Side-chain substitutions in a nanobody designed against beta-phosphoglucomutase

The target is bacterial beta-phosphoglucomutase: MPRAIGLLFDMDGVVCDNMPAHEEAWRRFFRGHGLEIDPRDFRENTMGMPTREVLRYYFKRDVSTAEAEELAASKESLYRELYLPTRAPAAGLVEFLTSARAKGHKLGLGTGSKADNVTFILDGLGLRPLFDAVVDASMVTRGKPDPETWLTLAEHLGAAPADCVVFEDSLLGEEAARRAGMAVVALATSHREDEFRHASVAVRDFRGLTPDRAAALAR

The starting nanobody, numbered sequentially along its chain, is: DVQLVESGGGLVQAGGSLRLSCAASGFTSDPLYEYWGRQAPGKGREWVSGIVNLDNKIAYASSVKGRFTISRDNAKNTLYLQMNNLKPEDTALYYCAKVAPDEDDPSGDRSKEYWGQGTQVTVSS

Predicted starting complex, target first:
């Protein structure tokens, strides 16, 4: 009996190439608050930070949880407006997901994004019915690099961590997968292939990958 | 060899109904995923509704949920979209798509996405 594998996908930068839209949303958001941020400063000093810390860094003051939530909602609204005209799944993704389901693998989506962004991507691109479980930011208490997101998703799929493979574009997500005891396929969309420390394979999109190849990476 | 042909589009007044059909031919394997999408002028493509054929899981975009119904007649190899309570915002070129095993893949591990040319739906106020 072939072993069924949990295939666990990050959303942003993995199921769609939306990270440039997120970066532009931050730039416009801060400009609307009177700050002209330098893209190099942003990438070097804030990339990968939680939203509240990005806000504190540029506003140069403490930001309450309530204010951070309002400001984050504003920035996410800008992101959705910016990405909508070019919203598309990653190349080869739909073919990969449907083939993986046909082979009996369980598909999960795990993201640090909130429900509005999950709906925007998964429902907007017709991807939701292809996933067996979804874990978003509201379902966990700790963000990446804590393994909670990946472990929670594996539990929802009924898959042991050793039988799971994580698809990630971020170094924090890669580290979360390592801590969860899961293999990693890196999507070289936000980072160069040589920046990943734990990934078994790096690809630019799903056209160069098959479900059997990905599943073989599970420990 | 593979062909998807949409029909049933046309001009309809707001509040009206249309039924779209997507006739498939040339496929030797059952589809894995079938769906309707639409594209309005100057806008990106928008997914409308889909069926995952292996487990019959059906989903709808929030903008059409409760108004549109997707279905399939396996005997006729035809995918349908029943569109009720149409609004001017529903005006678009509607196309069907299928994801099925790639017949040119000797390993049998790959699938391929096929698209129809579309049928125009225009909803007047």

All structures and outcomes described here are computed predictions, plausible but not verified by measurement.

1. Together, V99L, A100V and D109G leave the nanobody a far weaker predicted binder than the starting design, which is retained. The variant has no reliable pose. Originally, binder V99 rests against target T98, binder A100 makes no steady contact, and binder D109 forms a salt bridge with target K103. Glycine cannot keep that bridge, although any of the three substitutions may contribute.

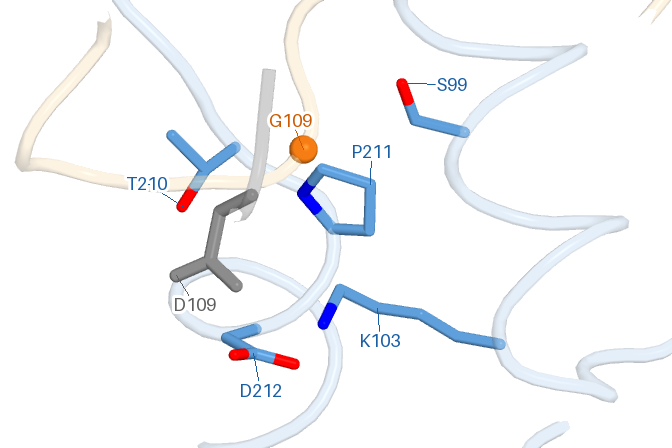
D109G, overlaid on the earlier pose near target S99, K103 and D212, with the old side chain gray, the new residue orange and target residues blue. Throughout, dashed lines are the polar contacts of just the one model drawn; the text counts only contacts that most of the models share.

2. With D109I and E113N, predicted affinity falls far below that of the starting design. Asparagine removes a negative charge beside target E95, which might help, but isoleucine cannot pair with target K103. No dependable pose emerges, and the two effects cannot be separated.

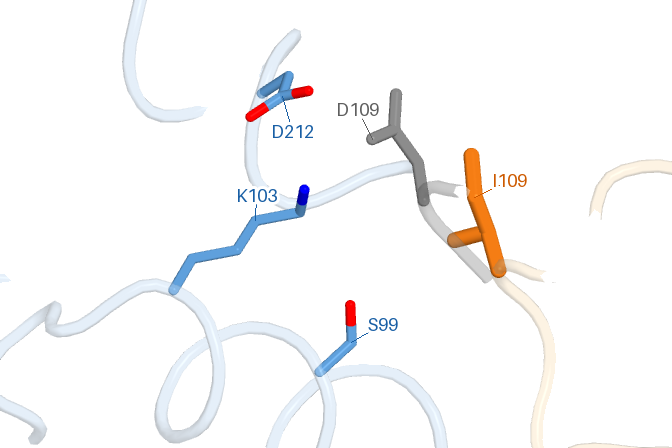
D109I beside target S99, K103 and D212.

3. The design carrying D55L and K57A is expected to bind far more loosely than the starting design, and its placement is uncertain. In CDR2, D55 normally pairs with target R101, while K57 hydrogen-bonds to the target backbone at P129 and F131. Neither nonpolar replacement can supply these bonds, which plausibly explains the loss.

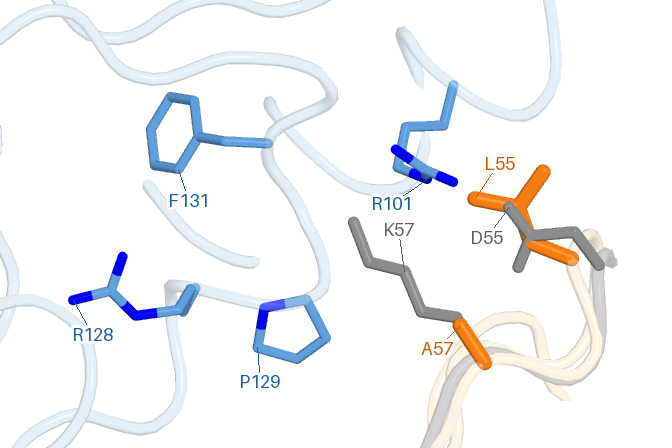
D55L and K57A, overlaid on the earlier pose near target R101, P129 and F131.

4. The modelled effect of V52I on binding is favorable. Valine at this CDR2 position touches target P129, whereas isoleucine, one carbon larger, reaches target R101 and L130 and probably fills the space better. Binder W47 also gains a backbone hydrogen bond with target G124, while binder Y33 loses contact with target T98. This becomes the best design so far.

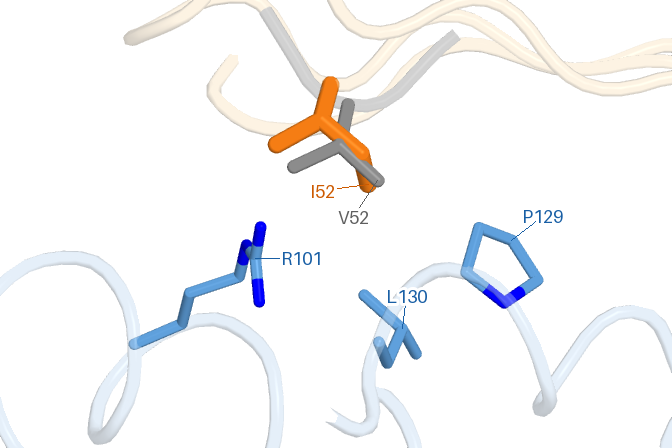
V52I among target R101, P129 and L130.

5. D109H leaves the nanobody a much weaker predicted binder than the V52I design. There, this CDR3 aspartate pairs with target K103 and hydrogen-bonds to target T210 and the backbone of D212. Histidine only grazes target S99. The lost polar network evidently outweighs any relief of repulsion from target D212.

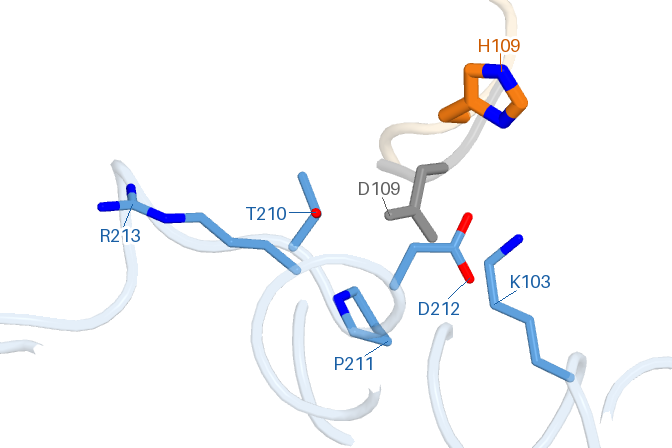
D109H beside target K103, T210 and D212.

6. With K57W, R110Y and S111K, computed affinity drops sharply from the best design so far, and no convincing pose is found. Binder K57, R110 and S111 ordinarily contact target P129, T210 and S99, respectively. Bulkier replacements may crowd these sites, but no single cause is isolated.

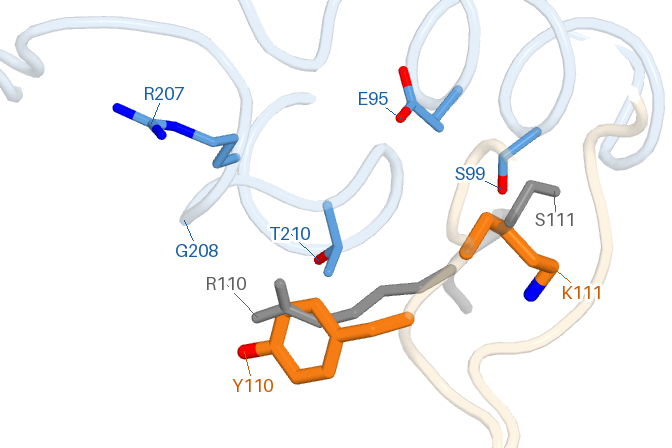
R110Y and S111K near target E95, S99 and T210.

7. The design combining Y33W, D55Q and E113F is expected to bind much more loosely than the best design so far, and cannot be placed reliably. Tryptophan lacks the hydroxyl that bonds to the backbone of target G126, glutamine lacks the charge that pairs with target R101, and phenylalanine adds bulk near target V94 and E95. Each could contribute.

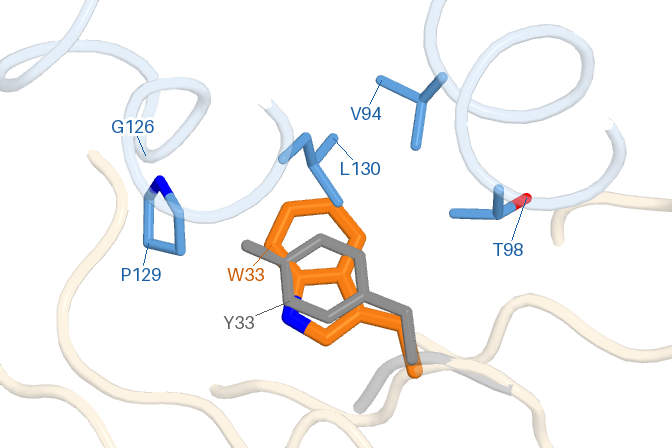
Y33W among target V94, G126 and L130.

8. The predicted effect of L32I and L54W on binding is detrimental, so neither is kept. Binder position 32 retains target T98 but loses A102, and position 54 trades target A102 for T98, R101 and L130. Meanwhile, binder Y33 loses its contacts with target G126 and L130, suggesting that the new packing comes at a neighbor's expense.

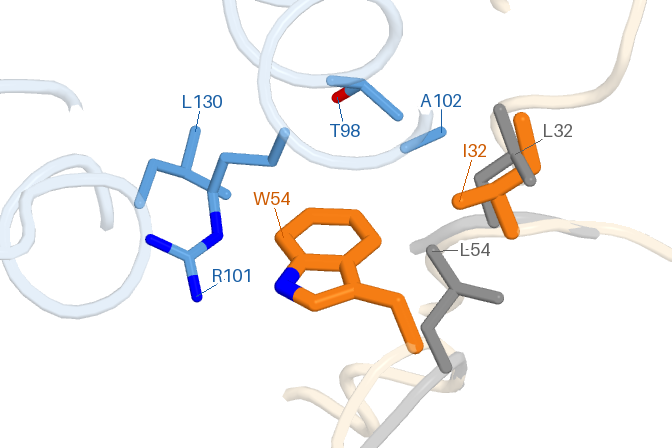
L32I and L54W near target T98, R101, A102 and L130.

9. Y33L and D109S leave the nanobody a far weaker predicted binder than the best design so far, with no trustworthy pose. Leucine cannot reproduce tyrosine's hydrogen bond to target G126, and serine, although polar, cannot form a salt bridge with target K103. Both losses may matter.

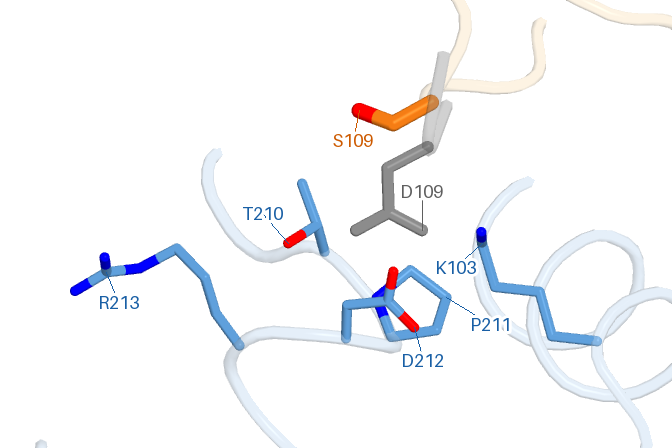
D109S, overlaid on the earlier pose near target K103, T210 and D212.

10. With K57R, S111A and E113T, predicted affinity improves over the V52I design, and all three are carried forward. Arginine preserves lysine's contacts with target P129, and alanine still touches target E95 but gives up hydrogen bonds to S99. Threonine replaces a like charge beside target E95 with a hydrogen bond to it. That exchange is a plausible source of the gain, although it is not tested alone.

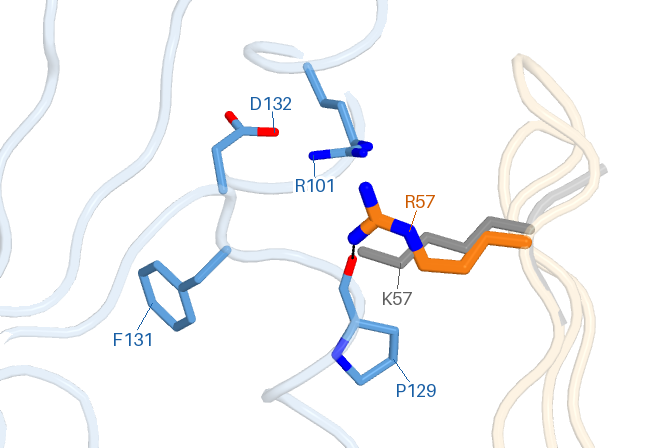
K57R beside target R101, P129 and F131.

11. The design carrying Y33H and T113V is expected to bind more loosely than the best design so far. Histidine merely brushes target T98, losing tyrosine's contacts with target V94, G126 and L130. Valine lies against target V94 and E95 but lacks threonine's hydroxyl for bonding to E95. Either change could account for the decline.

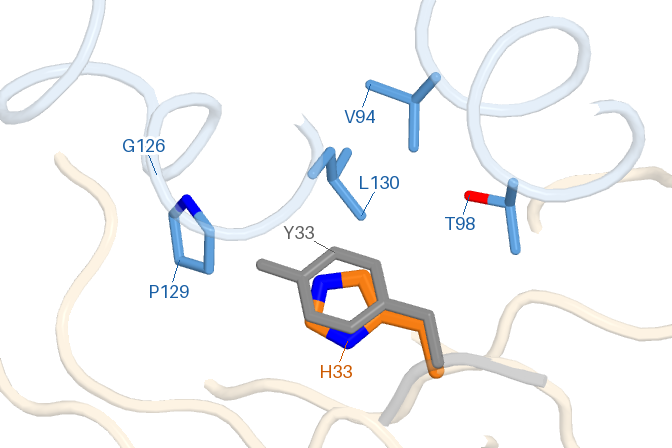
Y33H among target V94, T98, G126 and L130.

12. The modelled effect of R57K and D109R on binding is strongly detrimental, and both are set aside. Lysine keeps the contacts with target P129, but arginine at 109 finds no steady partner. Charge reversal beside target K103 is the likelier cause, consistent with the result for D109H alone.

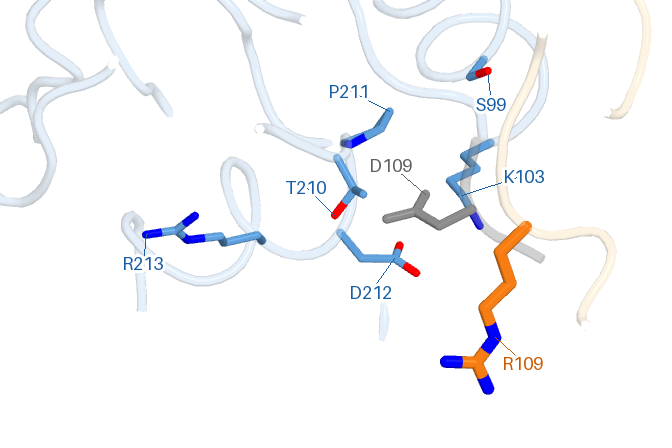
D109R beside target K103, T210 and D212.

13. L32Y, D55Y and V99R leave the nanobody a much weaker predicted binder than the best design so far. Binder L32 and V99 both rest on target T98, where larger side chains may not fit, and tyrosine at 55 forfeits the salt bridge to target R101. Without a reliable pose, these explanations remain tentative.

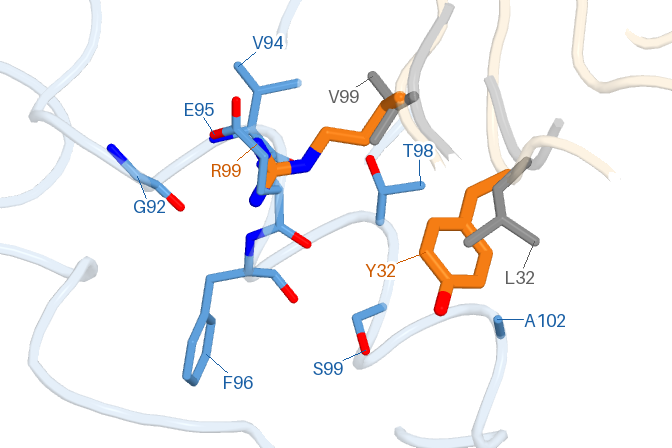
V99R and L32Y, overlaid on the earlier pose near target E95, T98 and A102.

14. With L32Y and D55W, computed affinity falls far below that of the best design so far, and the pose is again unresolved. A large loss therefore does not require V99R. Crowding near target T98 and A102, removal of the acidic partner of target R101, or both may suffice.

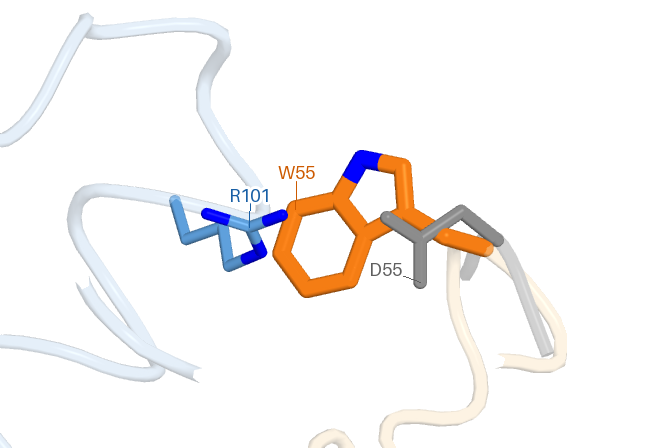
D55W, overlaid on the earlier pose beside target R101.

15. The predicted effect of L54E and A59V on binding is favorable relative to the best design so far, and both are kept. Binder position 54 exchanges contact with target A102 for a salt bridge to R101, while valine offers more nonpolar surface to target P129. Binder G44 gains a backbone hydrogen bond with target L84, although binder L32 loses target A102 and binder Y33 loses target G126 and L130. Charge pairing and packing may both contribute.

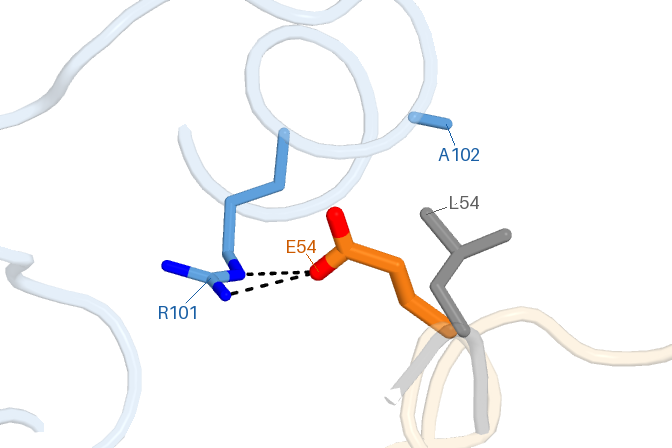
L54E beside target R101 and A102.

The best design overall carries V52I, L54E, K57R, A59V, S111A and E113T. It has a confidently modelled interface and is predicted to bind far better than the starting design.

Its sequence is: DVQLVESGGGLVQAGGSLRLSCAASGFTSDPLYEYWGRQAPGKGREWVSGIINEDNRIVYASSVKGRFTISRDNAKNTLYLQMNNLKPEDTALYYCAKVAPDEDDPSGDRAKTYWGQGTQVTVSS

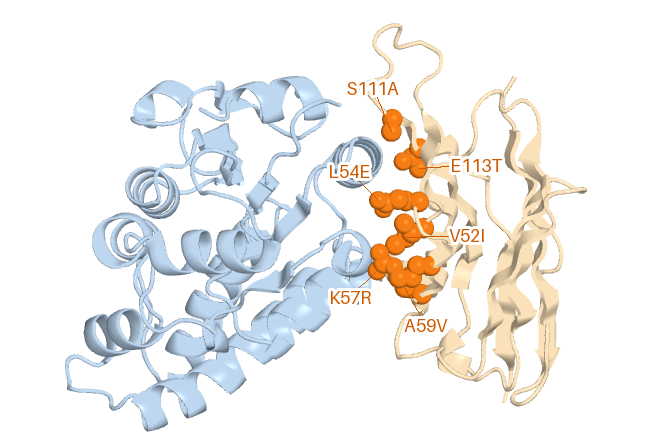
The final complex, with the target pale blue, the binder pale orange and side chains that differ from the start as orange spheres.

Against this target, the predictions most clearly favor aspartate at binder position 109, facing target K103, T210 and the backbone of D212. Every design that replaces it fares far worse. In CDR2, they favor moderately sized aliphatic side chains against target P129 and L130: isoleucine at 52, the only gain isolated to one substitution, and possibly valine at 59. Lysine or arginine at 57 supplies a hydrogen bond to the nearby target backbone.

The favored designs also offer target R101 an acidic partner, first D55 and finally E54. The best meets target E95 with a neutral hydrogen-bond donor at 113 and alanine at 111, and retains binder L32, Y33 and V99 against the helix bearing target V94, E95 and T98. These preferences rest on combined substitutions and are less certain. The predictions disfavor removing salt-bridge partners, and designs that add bulky aromatic side chains at the interface consistently fare worse.